Biochemist: The target is the PRC barrel domain of ribosome maturation factor RimM from Arthrobacter sp.: DEGWYEHELVGLDVRVGDAVVGTISGLRTLPVQDLIVVESPDGKEILIPFVEEIVPEVNVGEKYILVTPPPGL

The starting nanobody, numbered sequentially along its chain, is: EVQLVESGGGLVQPGGSLTLSCAASGFTVSDYSMAWYRQAPGKKRELVAFIAGEDFRSYMDSVKGRFTISRDNAKNSVYLQMNSLRAEDTAVYYCAAFLVELGGISWGQGTLVTVSS

This is the structural model for those sequences.
């Protein structure tokens, strides 16, 4: 397990630029692709591939991840 | 029952073009993130193109500017337009749906793309 455990990620803000668009509610560790579960403020959940092209920054200390471009809202 | 059926693969010369199609049933493609992955012989399956929401699209670096992912909601289908094909694009291409209610990724059967002279 290179990287982060689920408990380190759950609760982090998901940012697009400076805007918070949701929070991490889970991490799905699958054989082909790790997925981040993002919950939007309206309660919808989406799955985002945990890859550098989509998630270029994870900052546990400041409690956010960056997603570029935005997830499907 | 969720199904993803890919089509459009084949043999093409370098520099050529192909359009891959993914017909979905059992869910509405506009409600979920969708992607194309590929797997070349001896390599792990990798994300090629990803589409979410109305306008979000992402591509692996090696295909940017050559491949375009798109969606036709009326046909409940996702497409991958592949232009300027290269030998290194040879792989089995898989349609993927990120179905949060089912806990992960739903895959199609794959369609083979061979780029060779």

Structural biologist: All the structures and binding outcomes we discuss are computed predictions, not measurements.

Biochemist: Would the nanobody mutant F98Y bind better or worse than our starting template?

Structural biologist: Neither; it is predicted to bind about the same, so the template stays. In CDR3, F98 rests against target L35, L47 and P49. Tyrosine keeps L35 and P49 but loses L47, and its hydroxyl brings no evident benefit.

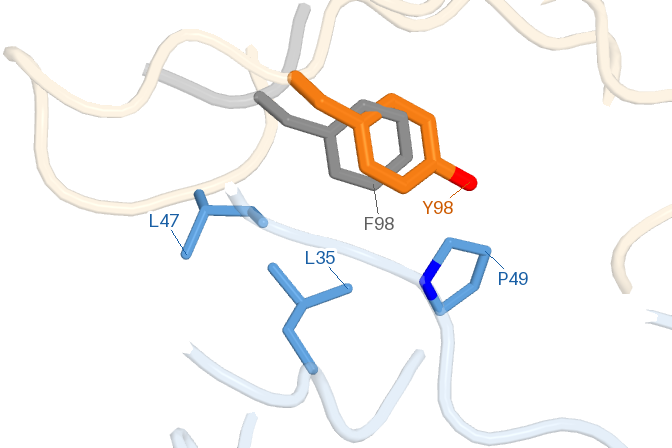
F98Y beside target L35, L47 and P49, with the old side chain gray, the new one orange and target residues blue. Throughout, dashed lines are the polar contacts of just the one model drawn; the description keeps to bonds found in a majority of the models.

Biochemist: I'm curious whether S58N+G103Q holds the target more firmly.

Structural biologist: No, just as firmly in the model, so neither change is kept. N58 retains serine's contact with target I54 and adds hydrogen bonds to the target backbone at E53 and T68. Q103 loses glycine's backbone hydrogen bond to target R28, so the effects may cancel.

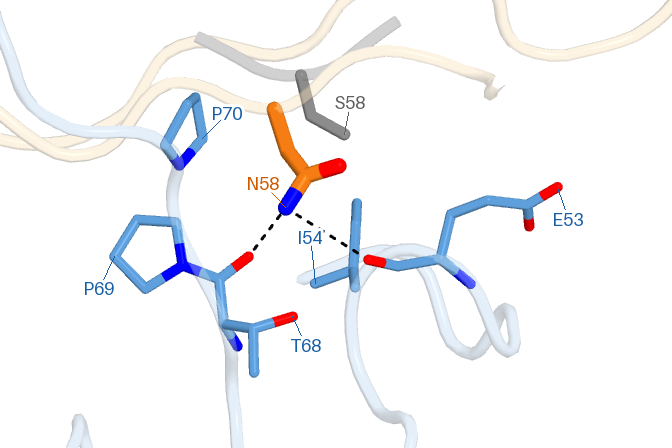
S58N beside target E53, I54 and T68.

Biochemist: What is the expected outcome of A52V+R57I?

Structural biologist: Probably improved binding, and this becomes the template. In CDR2, A52 has no steady contact, whereas the larger valine reaches target I46. Position 57 only grazes the target either way. Binder F50 also gains target I48. Added hydrophobic packing plausibly helps, though the two changes cannot be separated.

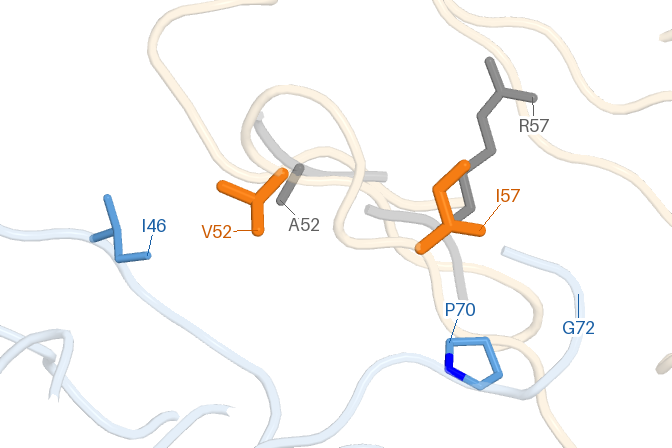
A52V+R57I beside target I46, P70 and G72.

Biochemist: Would F56N+G103D bind better or worse than that template?

Structural biologist: Better, by prediction, and both changes carry forward. F56 lies against target I54 and V67; asparagine instead meets target P69 and P70, hydrogen bonding to the P70 backbone. G103 only brushes target R28, while aspartate forms a salt bridge with it. Either new polar interaction could contribute.

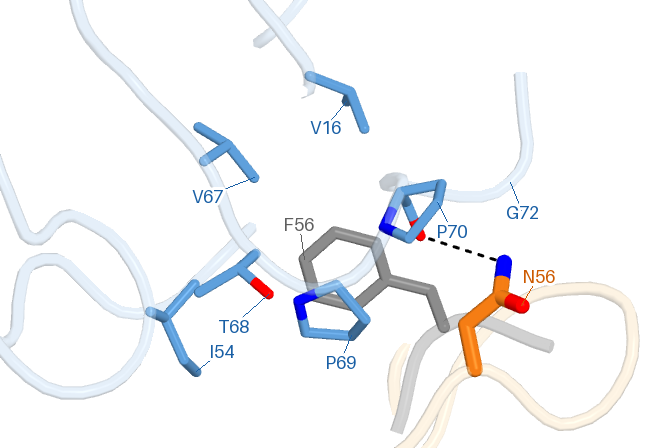
F56N beside target I54, V67, P69 and P70.

Biochemist: Does L99K+V100E leave the target more firmly bound?

Structural biologist: No, far less firmly in the model. Position 99 skims target L47 before and after. E100 keeps valine's contact with L47 and gains a salt bridge to target R28, but sits near target E45. Repulsion between the acids, or placing a charge against leucine, may outweigh that bridge.

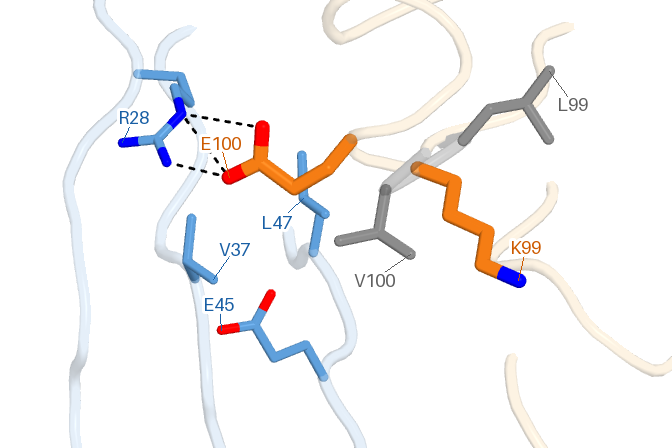
L99K+V100E beside target R28, E45 and L47.

Biochemist: What should we expect from Y59S+I105N?

Structural biologist: Probably greatly diminished binding. Y59 hardly reaches target E53, while I105 nestles against target L30, Q33 and L35. Losing that largely hydrophobic packing is a reasonable suspect, but the mutant has no reliable modelled placement to confirm it.

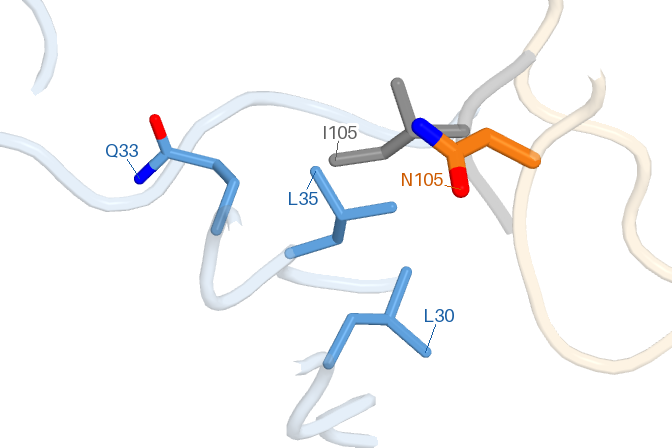
I105N beside target L30, Q33 and L35.

Biochemist: Would S33M+I57N bind better or worse?

Structural biologist: Neither; the prediction is about the same, and the template stands. S33, in CDR1, hydrogen bonds to the backbone of target L47. The mutant sits differently, with M33 against target I54, V67 and P69, while N57 loses isoleucine's faint contact with P69. Similar outcomes can conceal different poses.

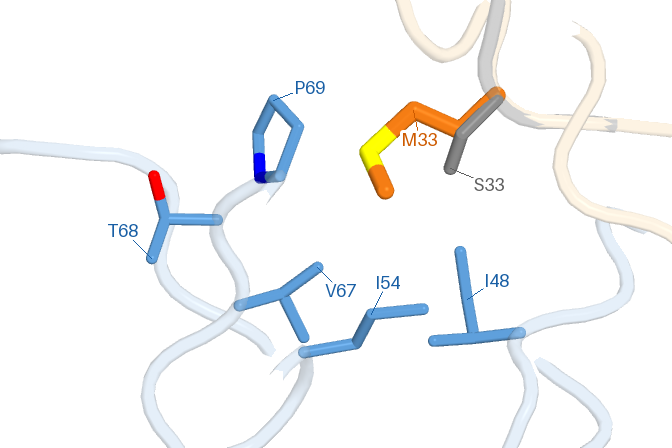
S33M beside target I54, V67 and P69, with the old binder overlaid on the new pose.

Biochemist: I wonder whether S58R gives a firmer hold.

Structural biologist: No, the computed hold is just as firm, so serine stays. S58 touches target P69 and hydrogen bonds to the E53 backbone. Arginine spans target I54, P69 and P70 and hydrogen bonds to T68. However, binder F50, V52 and N56 lose contacts with target prolines, perhaps offsetting the gain.

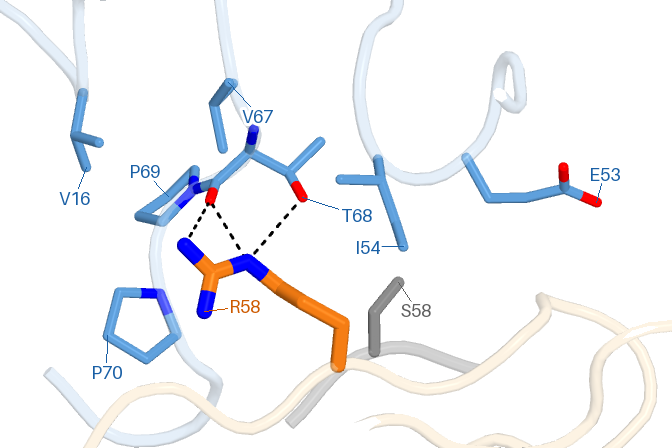
S58R beside target E53, I54, T68, P69 and P70.

Biochemist: What is the expected outcome of I105F?

Structural biologist: Probably much weaker binding. Isoleucine fits against target L30, Q33 and L35, whereas the mutant cannot be placed with confidence. This single change suggests that hydrophobicity alone is insufficient here and that shape matters.

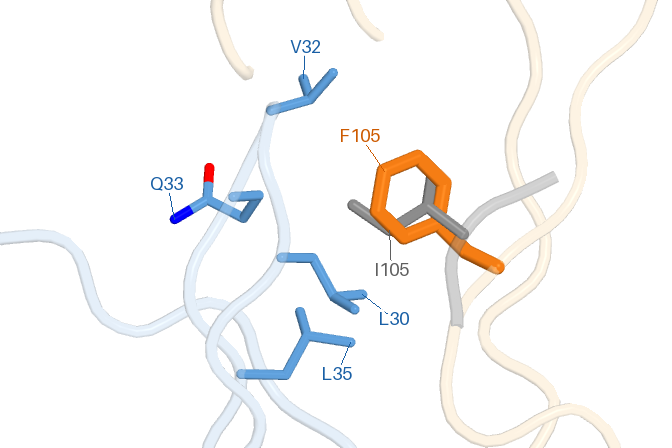
I105F beside target L30, Q33 and L35.

Biochemist: Would F98M bind better or worse?

Structural biologist: Better, the model says, and it joins the template. Both side chains touch target L35, L47 and P49, so the contacts do not explain the gain. Flexible methionine may fit this hydrophobic patch more comfortably than a rigid ring.

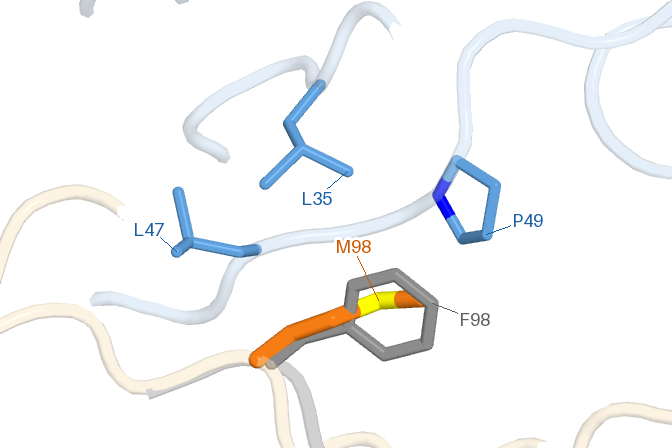
F98M beside target L35, L47 and P49.

Biochemist: Is the target held more firmly with S33R+I57L?

Structural biologist: No, far less firmly by prediction, with no dependable pose. In the template, S33 bonds to the backbone of target L47 and I57 grazes target P69. Arginine's bulk and charge together may be hard to accommodate, though I57L could contribute.

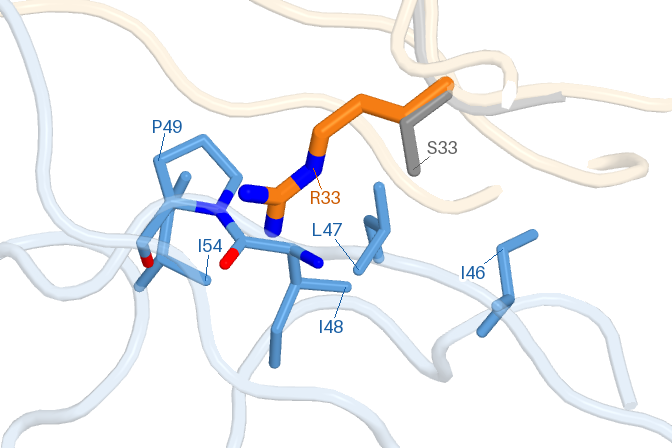
S33R beside target I46, L47 and I48, with the mutant overlaid on the template's pose.

Biochemist: What is expected of D103Y+G104L?

Structural biologist: Probably a large loss of binding. Tyrosine cannot reproduce aspartate's salt bridge to target R28, and leucine adds bulk where glycine skims target L30, L35 and L47. Either could hurt, but the mutant's placement is too uncertain to tell.

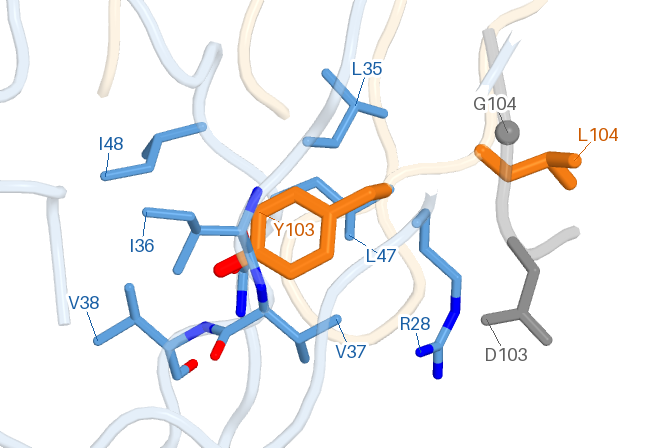
D103Y+G104L beside target R28, L35 and L47, with the mutant overlaid on the template's pose.

Biochemist: Would Y32D+S58V bind better or worse?

Structural biologist: Neither; modelled binding is about the same, and the template is unchanged. Position 32 only brushes target I46 with either residue. Valine makes closer contact than serine with target E53, I54 and P69, to no apparent advantage.

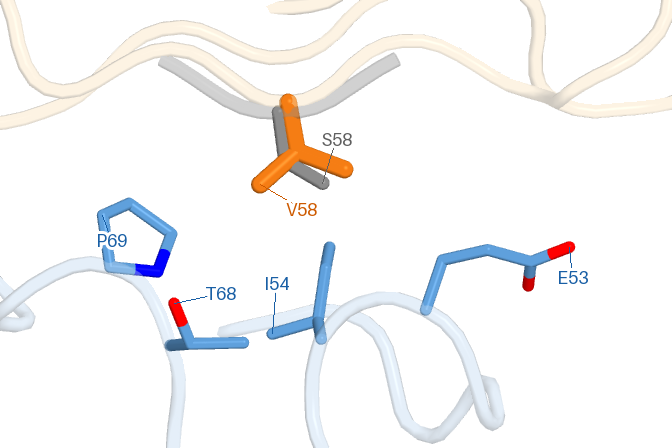
S58V beside target E53, I54 and P69.

Biochemist: I'm curious whether V52T tightens the hold.

Structural biologist: No, the predicted hold is far weaker. Valine sits against target I46 and P71; threonine merely skims P70 and P71. Binder S33 and N56 also lose their hydrogen bonds to the target backbone. Swapping a methyl for a hydroxyl hardly alters size, so this spot seems to need nonpolar packing.

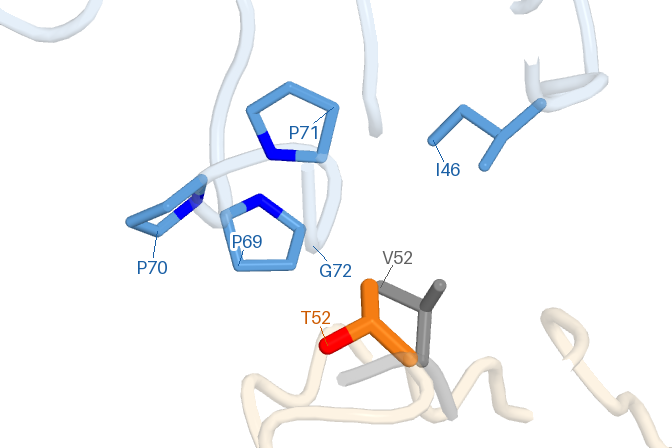
V52T beside target I46, P70 and P71.

Biochemist: What is the likely outcome of M98L+E101D?

Structural biologist: Binding is expected to diminish. Leucine keeps methionine's partners and adds target I48, while neither acid at 101 makes steady contact. Elsewhere, binder F50 loses target P69, and binder N56 loses its hydrogen bond to target P70. Those losses may matter, but neither change can be singled out.

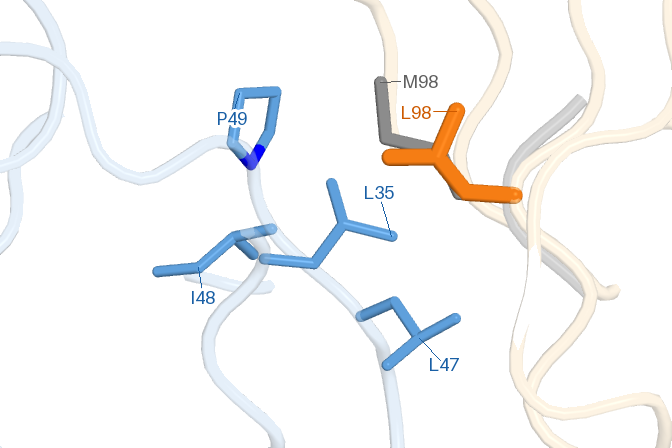
M98L beside target L35, L47, I48 and P49.

Biochemist: Would S33G+F50W bind better or worse?

Structural biologist: Better in the prediction, and both enter the template. Glycine gives up serine's hydrogen bond to target L47. Tryptophan meets the same target residues as phenylalanine: I48, P49, I54 and P69. The larger ring may cover them more fully, with glycine making room, but neither change appears alone.

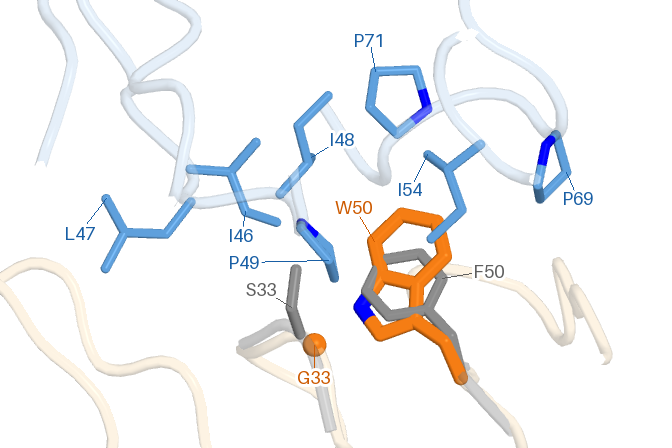
S33G+F50W beside target L47, I48, P49, I54 and P69.

Biochemist: Does N56I+I105S bind the target more firmly?

Structural biologist: No, far less firmly as modelled, and without a trustworthy pose. Isoleucine's side chain cannot hydrogen bond to target P70 as asparagine's can, and small, polar serine probably forfeits the packing of I105 against target Q33 and L35.

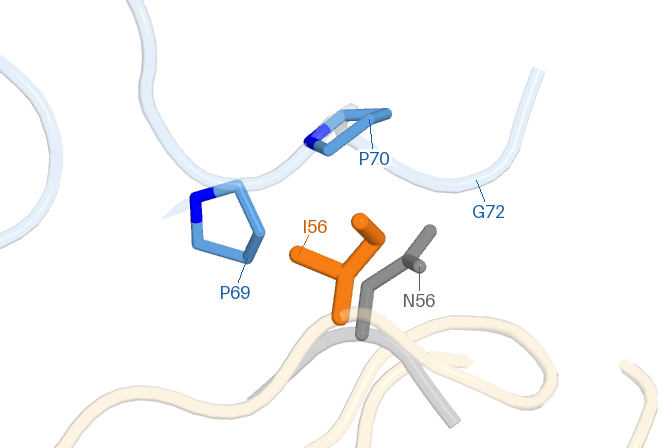
N56I beside target P69, P70 and G72, with the mutant overlaid on the template's pose.

Biochemist: Which design is best overall?

Structural biologist: The one carrying S33G+F50W+A52V+F56N+R57I+F98M+G103D. It is predicted to bind far better than the start, with a confidently modelled interface: EVQLVESGGGLVQPGGSLTLSCAASGFTVSDYGMAWYRQAPGKKRELVAWIVGEDNISYMDSVKGRFTISRDNAKNSVYLQMNSLRAEDTAVYYCAAMLVELDGISWGQGTLVTVSS

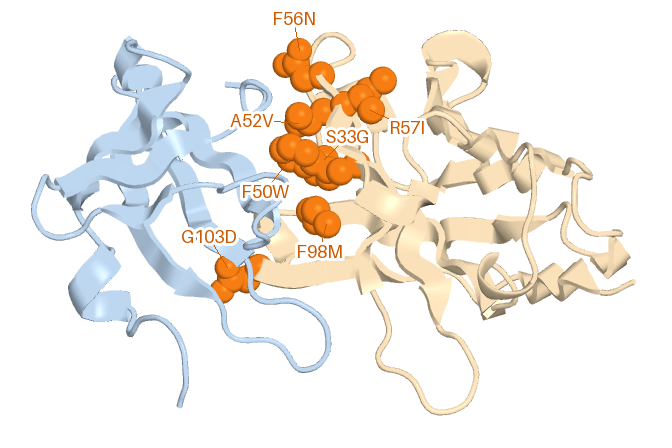
The whole final complex, with the target pale blue, the binder pale orange and side chains that differ from the start as orange spheres.

Biochemist: So what does this target want from a binder?

Structural biologist: The predictions favor closely fitted hydrophobic packing. In CDR2, that means aromatic W50 over target I48, P49, I54 and P69, paired with binder G33, and nonpolar V52 against target I46 and P71. In CDR3, it means flexible M98 on target L35, L47 and P49, V100 on target L47, and aliphatic I105 on target Q33 and L35. The unvaried framework residues Y37, R45 and W107 cover target V32 and Q33.

They also favor polar partners where the target offers them: N56 for the backbone of target P70 and acidic D103 for target R28, although these are supported as a pair. Binder position 58 tolerates varied side chains, with no evident reward for extra contacts.

The clearest things to avoid in the binder are polar threonine at 52 and phenylalanine at 105. Paired changes also argue, less directly, against polar residues at 105, an acid at 100 near target E45, arginine at 33, and bulky residues at 103 and 104 together.